Shaping an antibody Fv against a bacterial acyl-CoA binding protein

A phenylalanine on a helix of a bacterial acyl-CoA binding protein marks the site considered here. Beside it runs a loop bearing serine, alanine and isoleucine, and the surrounding helical surface mixes aliphatic side chains with lysines.

The target sequence is: MSTLAEQFKTAQEEVVQLNDAPDVQTKLKLYALYKQSSDGDVSGDRPSAINFVAQAKYDAWAKLKGTSNDDAMTQYVALVEELKKNDQ

The starting Fv is: VH: QVQLVQSGAEVKKPGSSVKVSCKASGYTFTDYLMNWVRQAPGQGLEYLGIISPDDGVTNYNEKFKGRVTITADKSTSTAYMELSSLRSEDTAVYYCARLNINQGSPDDGIDVWGQGTMVTVSS VL: DVVMTQSPLSLPVTLGQPASISCRSSQSLDEFIFDNLLYWFQQRPGQSPRRLIYQASNRDSGVPDRFSGSGSGTDFTLKISRVEAEDVGVYYCMQNKQLPYTFGQGTKLEIK

Computed backbone of the complex, before any changes:
Amino acid sequence: MSTLAEQFKTAQEEVVQLNDAPDVQTKLKLYALYKQSSDGDVSGDRPSAINFVAQAKYDAWAKLKGTSNDDAMTQYVALVEELKKNDQ
Amino acid sequence: QVQLVQSGAEVKKPGSSVKVSCKASGYTFTDYLMNWVRQAPGQGLEYLGIISPDDGVTNYNEKFKGRVTITADKSTSTAYMELSSLRSEDTAVYYCARLNINQGSPDDGIDVWGQGTMVTVSS
Amino acid sequence: DVVMTQSPLSLPVTLGQPASISCRSSQSLDEFIFDNLLYWFQQRPGQSPRRLIYQASNRDSGVPDRFSGSGSGTDFTLKISRVEAEDVGVYYCMQNKQLPYTFGQGTKLEIK
């Protein structure tokens, strides 16, 4: 039985192997869960909308404020498993 | 229906200023960014700058820094571009262009252009 | 600034034949979430530009399926599988990854 950390690393490898790339909203959620898992709560000032990619990333990460690293890892793994099921 | 309607053509003398307006309708003005782009006769597209109407933050192409000012009026849903110290090389059609940043949408980037405003700079 | 280079700049095509336009960027346009921040626009004579392709490969609503975009990183291509008379105009690529945003020089498509 693999550890949560091992499951998280495996999920990161598996997500890039999907036949159908996830849509933008799902990619933002994956990014946010990864950042919360790795760095904890969002830091720094919210970027202006003129840097729209940076703002979208910041906002997605900020929605996870207060989520523990382990809970974020668990949610990441679950999301990747869901994507694998729908990948055909 | 989304529309960007620009002010009419202008004829200007060198050294003067021009202010082009861009009236937006059919969408929430503050949810999108507004870009300004120009096209000299027979030439390609050249980027001037951008504004976020929500917070007034701007960024200008360094080529035009000090001569271009972009503003937005939320109450009238209108963006403006002012170019000062006009030269004959500034003769061009000036476009406003809406940029979609909505993460809930399947698309993004510049999606709607105004009809263009011809500015002619001649003695 | 990110430099966008199109080729060819002039593209005469026989009706019904394919056309291909190349766009190269001086920096990678890869973005994990938004894929490639590369866009294609069509400008018909006397008209404002119109978006054809967003994020390198996605056709905008109402764009005929004879138009397709491909590529990643620094090399991108717009293809028209069978050129029609209404396709006459100038085609521009544009990057939205780094301000100031920049366009290619344009490719003028004409029927020969």

All structures and mutational effects described here are computed, not measured. Antibody residues carry the prefix H: or L: for the heavy or light chain and are numbered sequentially along each chain, not by an antibody convention. Target residues have no prefix. Each variant is built on the running best, initially the starting Fv, and compared with it.

The first variant, H:N59D, changes a CDR-H2 asparagine that grazes Ile50. The mutation is predicted to be neutral and is not kept. Aspartate makes the same marginal contact, which suggests that the added charge matters little at this edge of the interface.

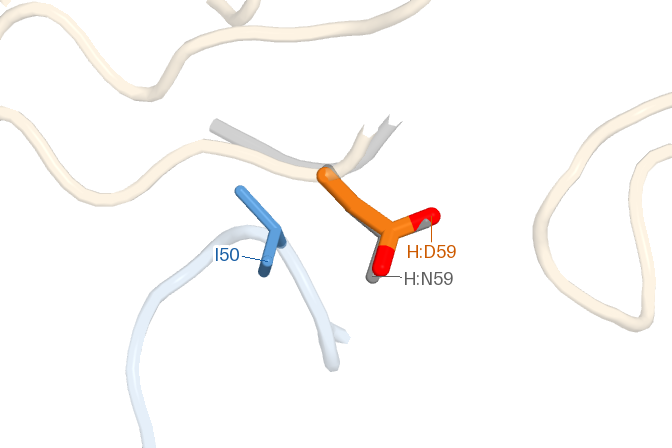
H:N59D beside Ile50, with the old side chain in gray, the new one in orange and the target in blue. The close-ups each come from a single predicted structure, whose polar contacts are dashed; the text counts only contacts that most of the models share.

In CDR-H3, H:Q103I replaces a glutamine that only just reaches Asp59. Predicted affinity is essentially unchanged, and glutamine stays. The isoleucine rests against Ala56 and H:Ile50 meets the target's Ile50, but L:Ile33 loses Tyr31, so gains and losses may cancel.

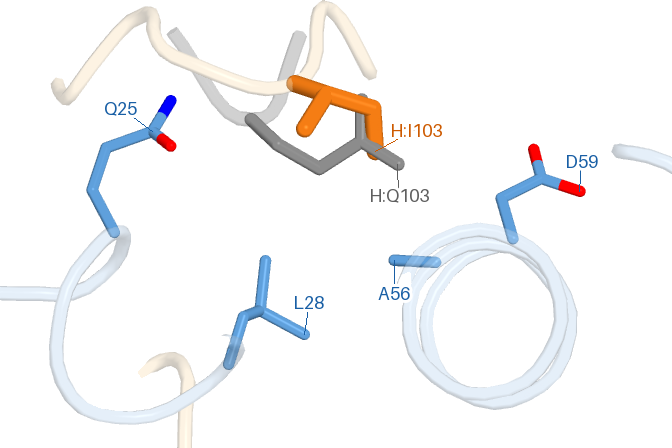
H:Q103I with Gln25, Leu28, Ala56 and Asp59 of the target.

L:F32E puts an acid in place of a CDR-L1 phenylalanine that brushes Lys27. Predicted affinity increases, and this variant becomes the running best. Glutamate also has little contact with Lys27 in this model, so direct contacts do not explain the gain. Plausibly, a negative charge suits the neighborhood of Lys27 and Lys57 better than a poorly packed ring does.

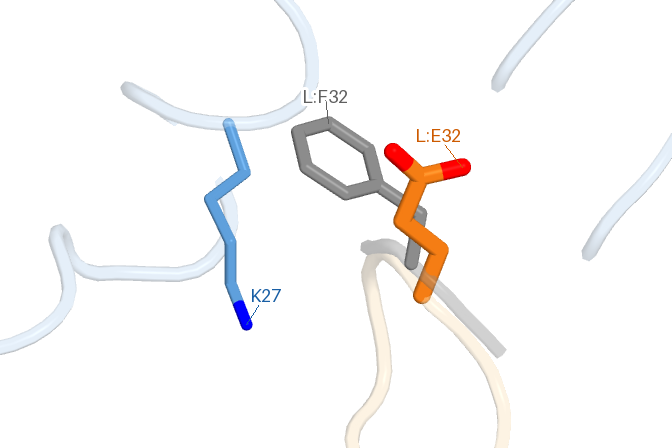
L:F32E next to the target's Lys27.

L:L37E introduces another acid in the same loop, at a leucine lightly touching Phe52 and Val53. The mutation is predicted to be deleterious and is dropped. Glutamate keeps no stable contact with the target, and it probably fits poorly beside these two nonpolar side chains.

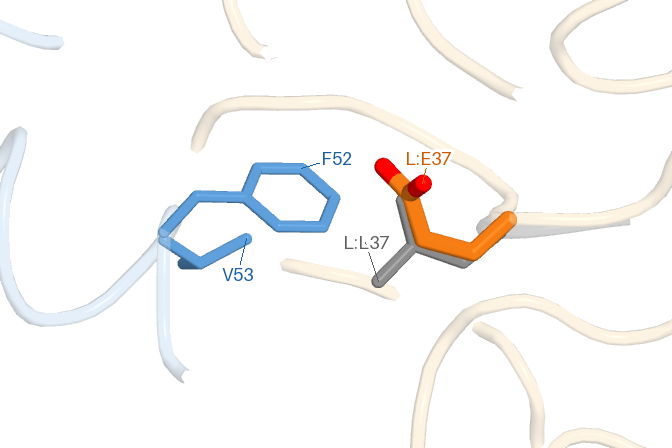
L:L37E with Phe52 and Val53 of the target.

In CDR-L3, L:L99F enlarges a leucine that lies against Ile50. Predicted affinity decreases sharply, so leucine is retained. Phenylalanine makes no persistent target contact. Although it is also hydrophobic, its rigid ring may be unable to settle where the branched side chain does.

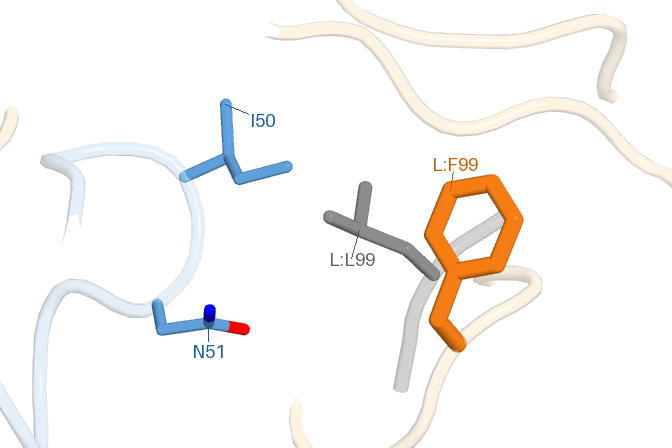
L:L99F near the target's Ile50 and Asn51.

H:D108V alters a CDR-H3 aspartate at the fringe of Phe52. This mutation is predicted to be beneficial and joins L:F32E in the running best. Valine packs against the ring, and H:Gln103 gains a hydrogen bond to Asp59. The likely advantage is that a compact hydrocarbon replaces a carboxylate, which is costly to shield from water beside an aromatic ring.

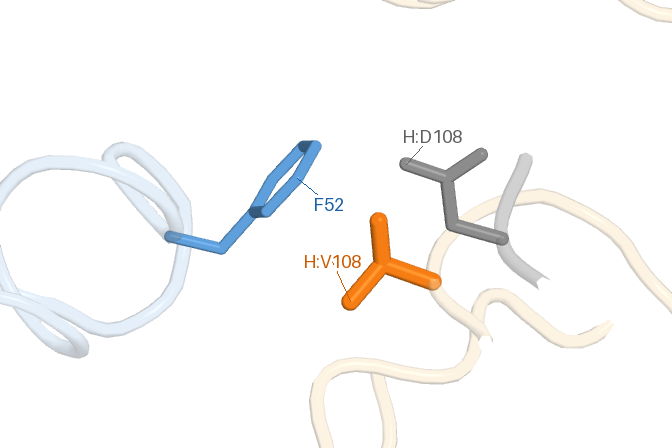
H:D108V beside the target's Phe52.

H:D55Y replaces the CDR-H2 aspartate that hydrogen-bonds to Ser48. Predicted affinity holds about level, and the running best stands. Tyrosine has no steady partner on the target, while L:Ile33 gains a backbone hydrogen bond to Lys27. Either the Ser48 bond contributes little or the distant gain offsets its loss.

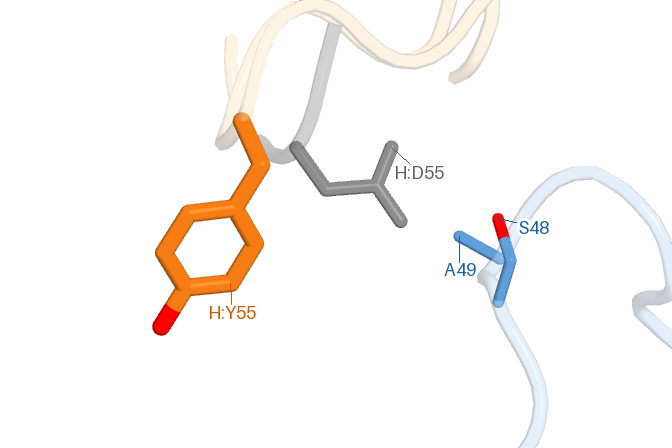
H:D55Y with Ser48 and Ala49 of the target.

With H:V108Y, the valine packed against Phe52 becomes aromatic. Predicted affinity decreases, and valine stays. Tyrosine still contacts Phe52, but H:Leu99 loses that ring, H:Gln103 leaves Ala56, and L:Glu32 loses the salt bridge to Lys57 that it makes in the running best. New contacts from L:Ile33 and L:Phe34 apparently do not compensate. The larger side chain may shift the way the Fv sits on the target.

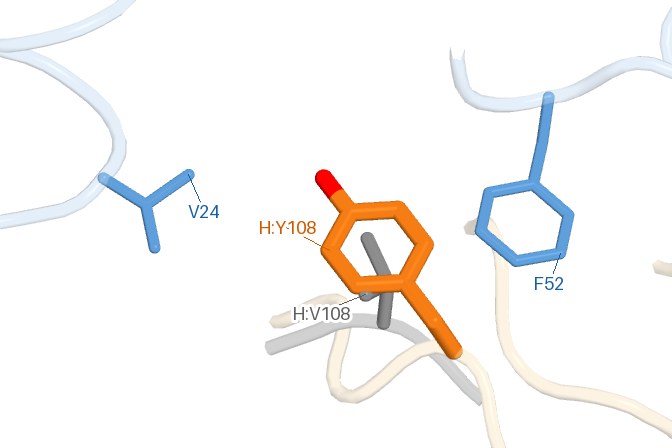
H:V108Y with the target's Val24 and Phe52.

L:L99Y returns to the CDR-L3 leucine, which now only skims Ile50. The mutation is predicted to be neutral and is not carried forward. Tyrosine lies against Ile50 and hydrogen-bonds to its backbone, and L:Ile33 adds a backbone hydrogen bond to Lys27. The hydroxyl may repay the cost of fitting a ring here, although phenylalanine is tested on an earlier background, so the comparison is imperfect.

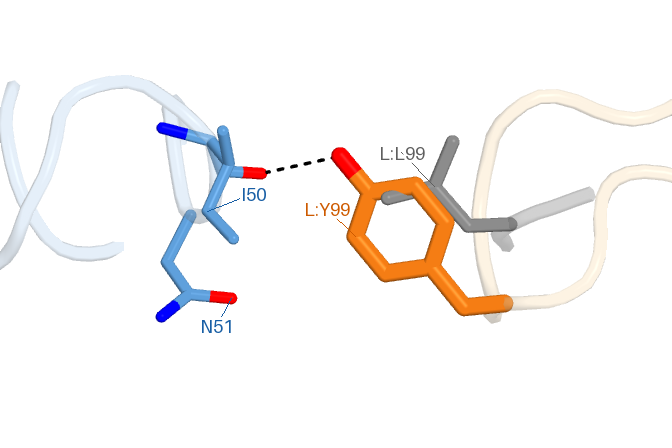
L:L99Y alongside Ile50 and Asn51 of the target.

L:E32Y exchanges the glutamate paired with Lys57 for tyrosine. The change is predicted to be deleterious, and glutamate is kept. Tyrosine leans on Lys27 instead, while H:Gln103 gains a backbone hydrogen bond to Gln25. Losing the polar link to Lys57 is the probable cost, consistent with phenylalanine also ranking below glutamate here.

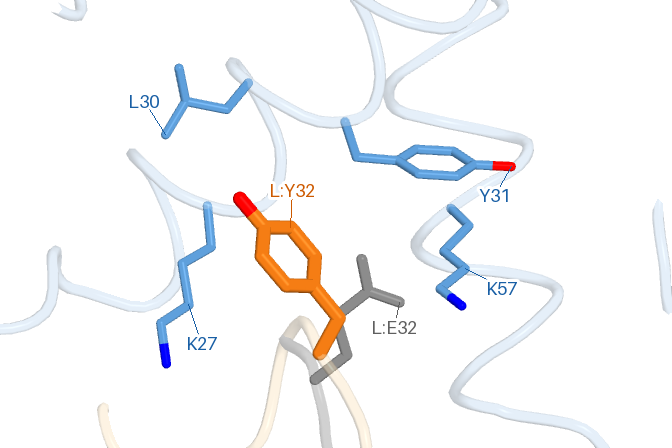
L:E32Y among the target's Lys27, Leu30, Tyr31 and Lys57.

L:L37I swaps the leucine bordering Phe52 and Val53 for its isomer. Predicted affinity decreases, so the variant is set aside. Isoleucine touches both residues just as lightly, and H:Gln103 gains a backbone hydrogen bond to Gln25, so the contacts leave the loss unexplained. Since both glutamate and isoleucine fall short, leucine's shape may matter as well as its hydrophobicity.

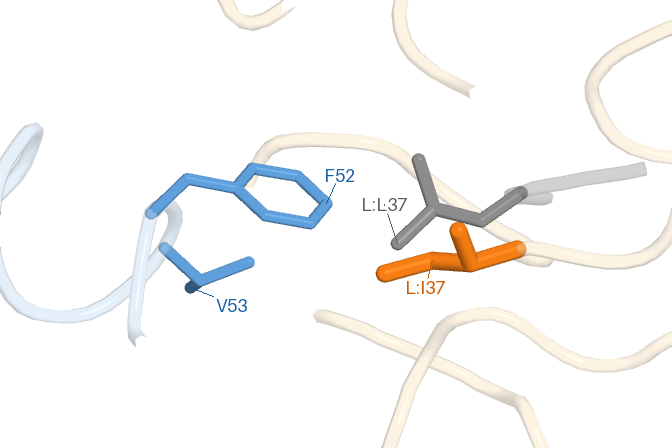
L:L37I near the target's Phe52 and Val53.

L:E32Q converts the glutamate that forms the Lys57 salt bridge into an uncharged amide. There is little change in predicted affinity, and the running best keeps glutamate. Glutamine hydrogen-bonds to Lys57 and lies along it. A polar partner for this lysine therefore seems sufficient, even without a formal charge.

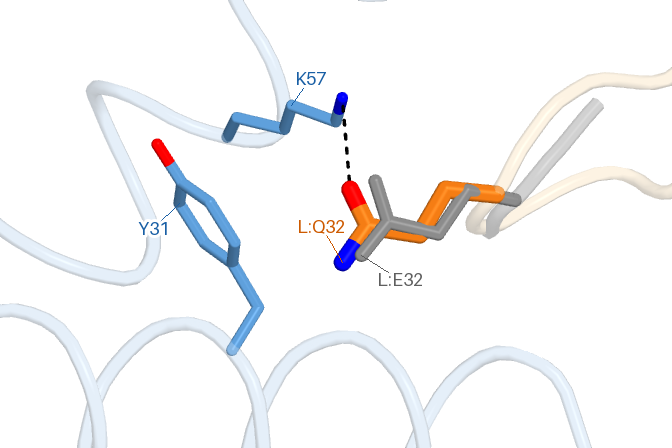
L:E32Q with Tyr31 and Lys57 of the target.

In CDR-H3, H:L99Q substitutes glutamine for a leucine that presses on Phe52. Predicted affinity increases, and the mutation enters the running best. Glutamine itself scarcely reaches the ring, but L:Leu37 and L:Asn96 now pack against it, and L:Ile33 makes a backbone hydrogen bond to Lys27. Meanwhile H:Ile101 leaves Phe52, and H:Gln103 loses Ala56 and Asp59. The benefit may be indirect, with Phe52 settling closer to the light chain.

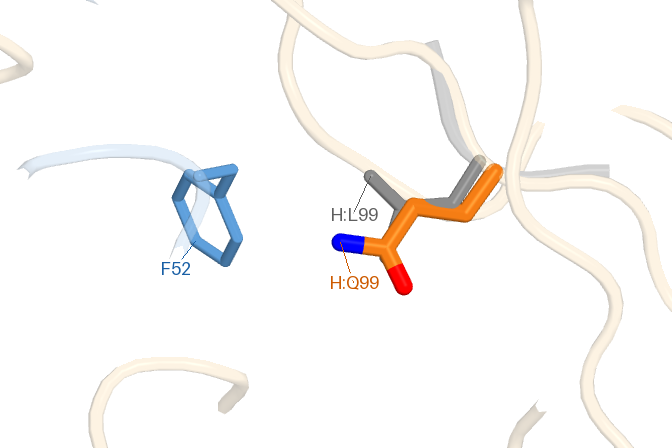
H:L99Q next to the target's Phe52.

H:Q99I places a branched hydrocarbon at the same position, where glutamine has only a glancing contact with Phe52. The mutation is predicted to be deleterious, and glutamine remains. Isoleucine engages the ring no more closely. H:Ile101 moves from Ala49 back to Phe52, H:Gln103 regains Ala56 and L:Glu31 pairs with Lys57, while H:Pro106 loses Val24 and L:Glu32 loses a backbone hydrogen bond to Lys27. Both leucine and isoleucine thus seem to support a less favorable arrangement than glutamine does.

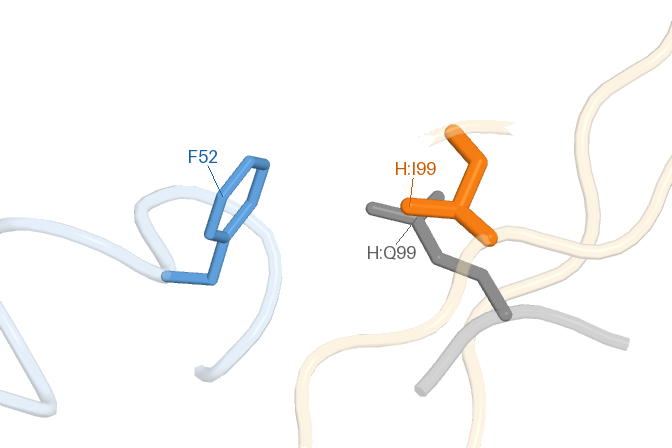
H:Q99I with Phe52 of the target.

H:I101V shortens a CDR-H3 isoleucine that rests on Ala49. The predicted effect is neutral, and isoleucine is retained. Valine contacts Phe52 instead, apparently trading one small nonpolar contact for another of similar value.

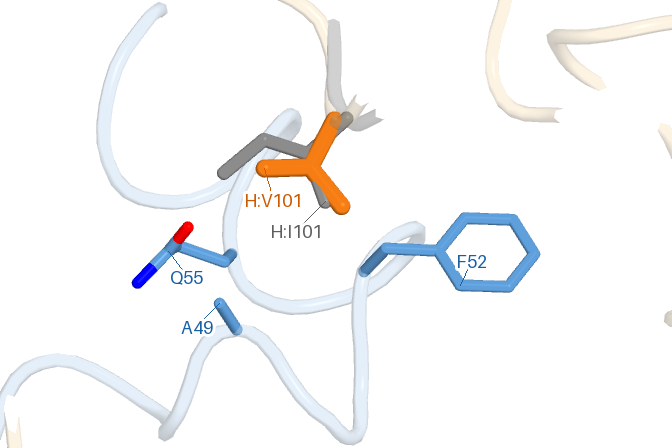
H:I101V with the target's Ala49, Phe52 and Gln55.

The best design overall is L:F32E + H:D108V + H:L99Q. Its predicted affinity is far above that of the starting Fv, and its interface is modelled with confidence.

Its sequence is: VH: QVQLVQSGAEVKKPGSSVKVSCKASGYTFTDYLMNWVRQAPGQGLEYLGIISPDDGVTNYNEKFKGRVTITADKSTSTAYMELSSLRSEDTAVYYCARQNINQGSPDVGIDVWGQGTMVTVSS VL: DVVMTQSPLSLPVTLGQPASISCRSSQSLDEEIFDNLLYWFQQRPGQSPRRLIYQASNRDSGVPDRFSGSGSGTDFTLKISRVEAEDVGVYYCMQNKQLPYTFGQGTKLEIK

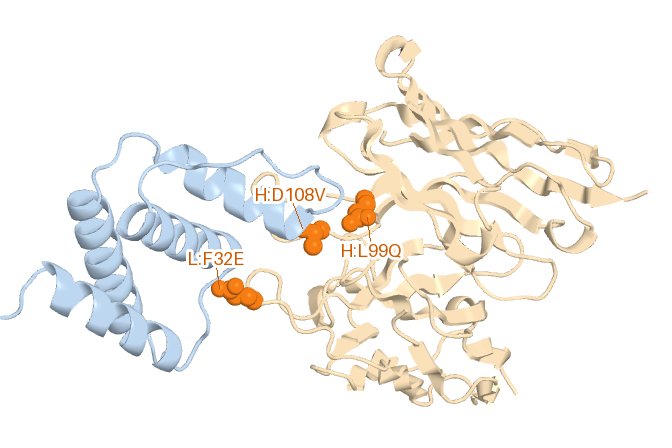
The final complex, with the target in pale blue, the Fv in pale orange and the side chains that differ from the start as orange spheres.

Taken together, the predictions favor a binder that surrounds Phe52 with modestly sized side chains: valine at H:108, leucine at L:37 and the untested asparagine at L:96, with glutamine rather than an aliphatic residue at H:99. The target loop from Ser48 to Ile50 is covered by the nonpolar H:Leu33, H:Ile50, H:Val57 and H:Ile101, the last of which can also be valine. The hydrogen bond from H:Asp55 appears dispensable.

On the helices, the models place L:Ile33 against Leu28 and both lysines, and L:Phe34 against Val24, Val53 and Ala56, with support from H:Pro106 and H:Asn102. They pair L:Asp35 with Lys27 and favor glutamate or glutamine at L:32 as a partner for Lys57. The predictions argue against aromatic residues at L:32, aspartate or tyrosine at H:108, glutamate or isoleucine at L:37, and especially phenylalanine at L:99.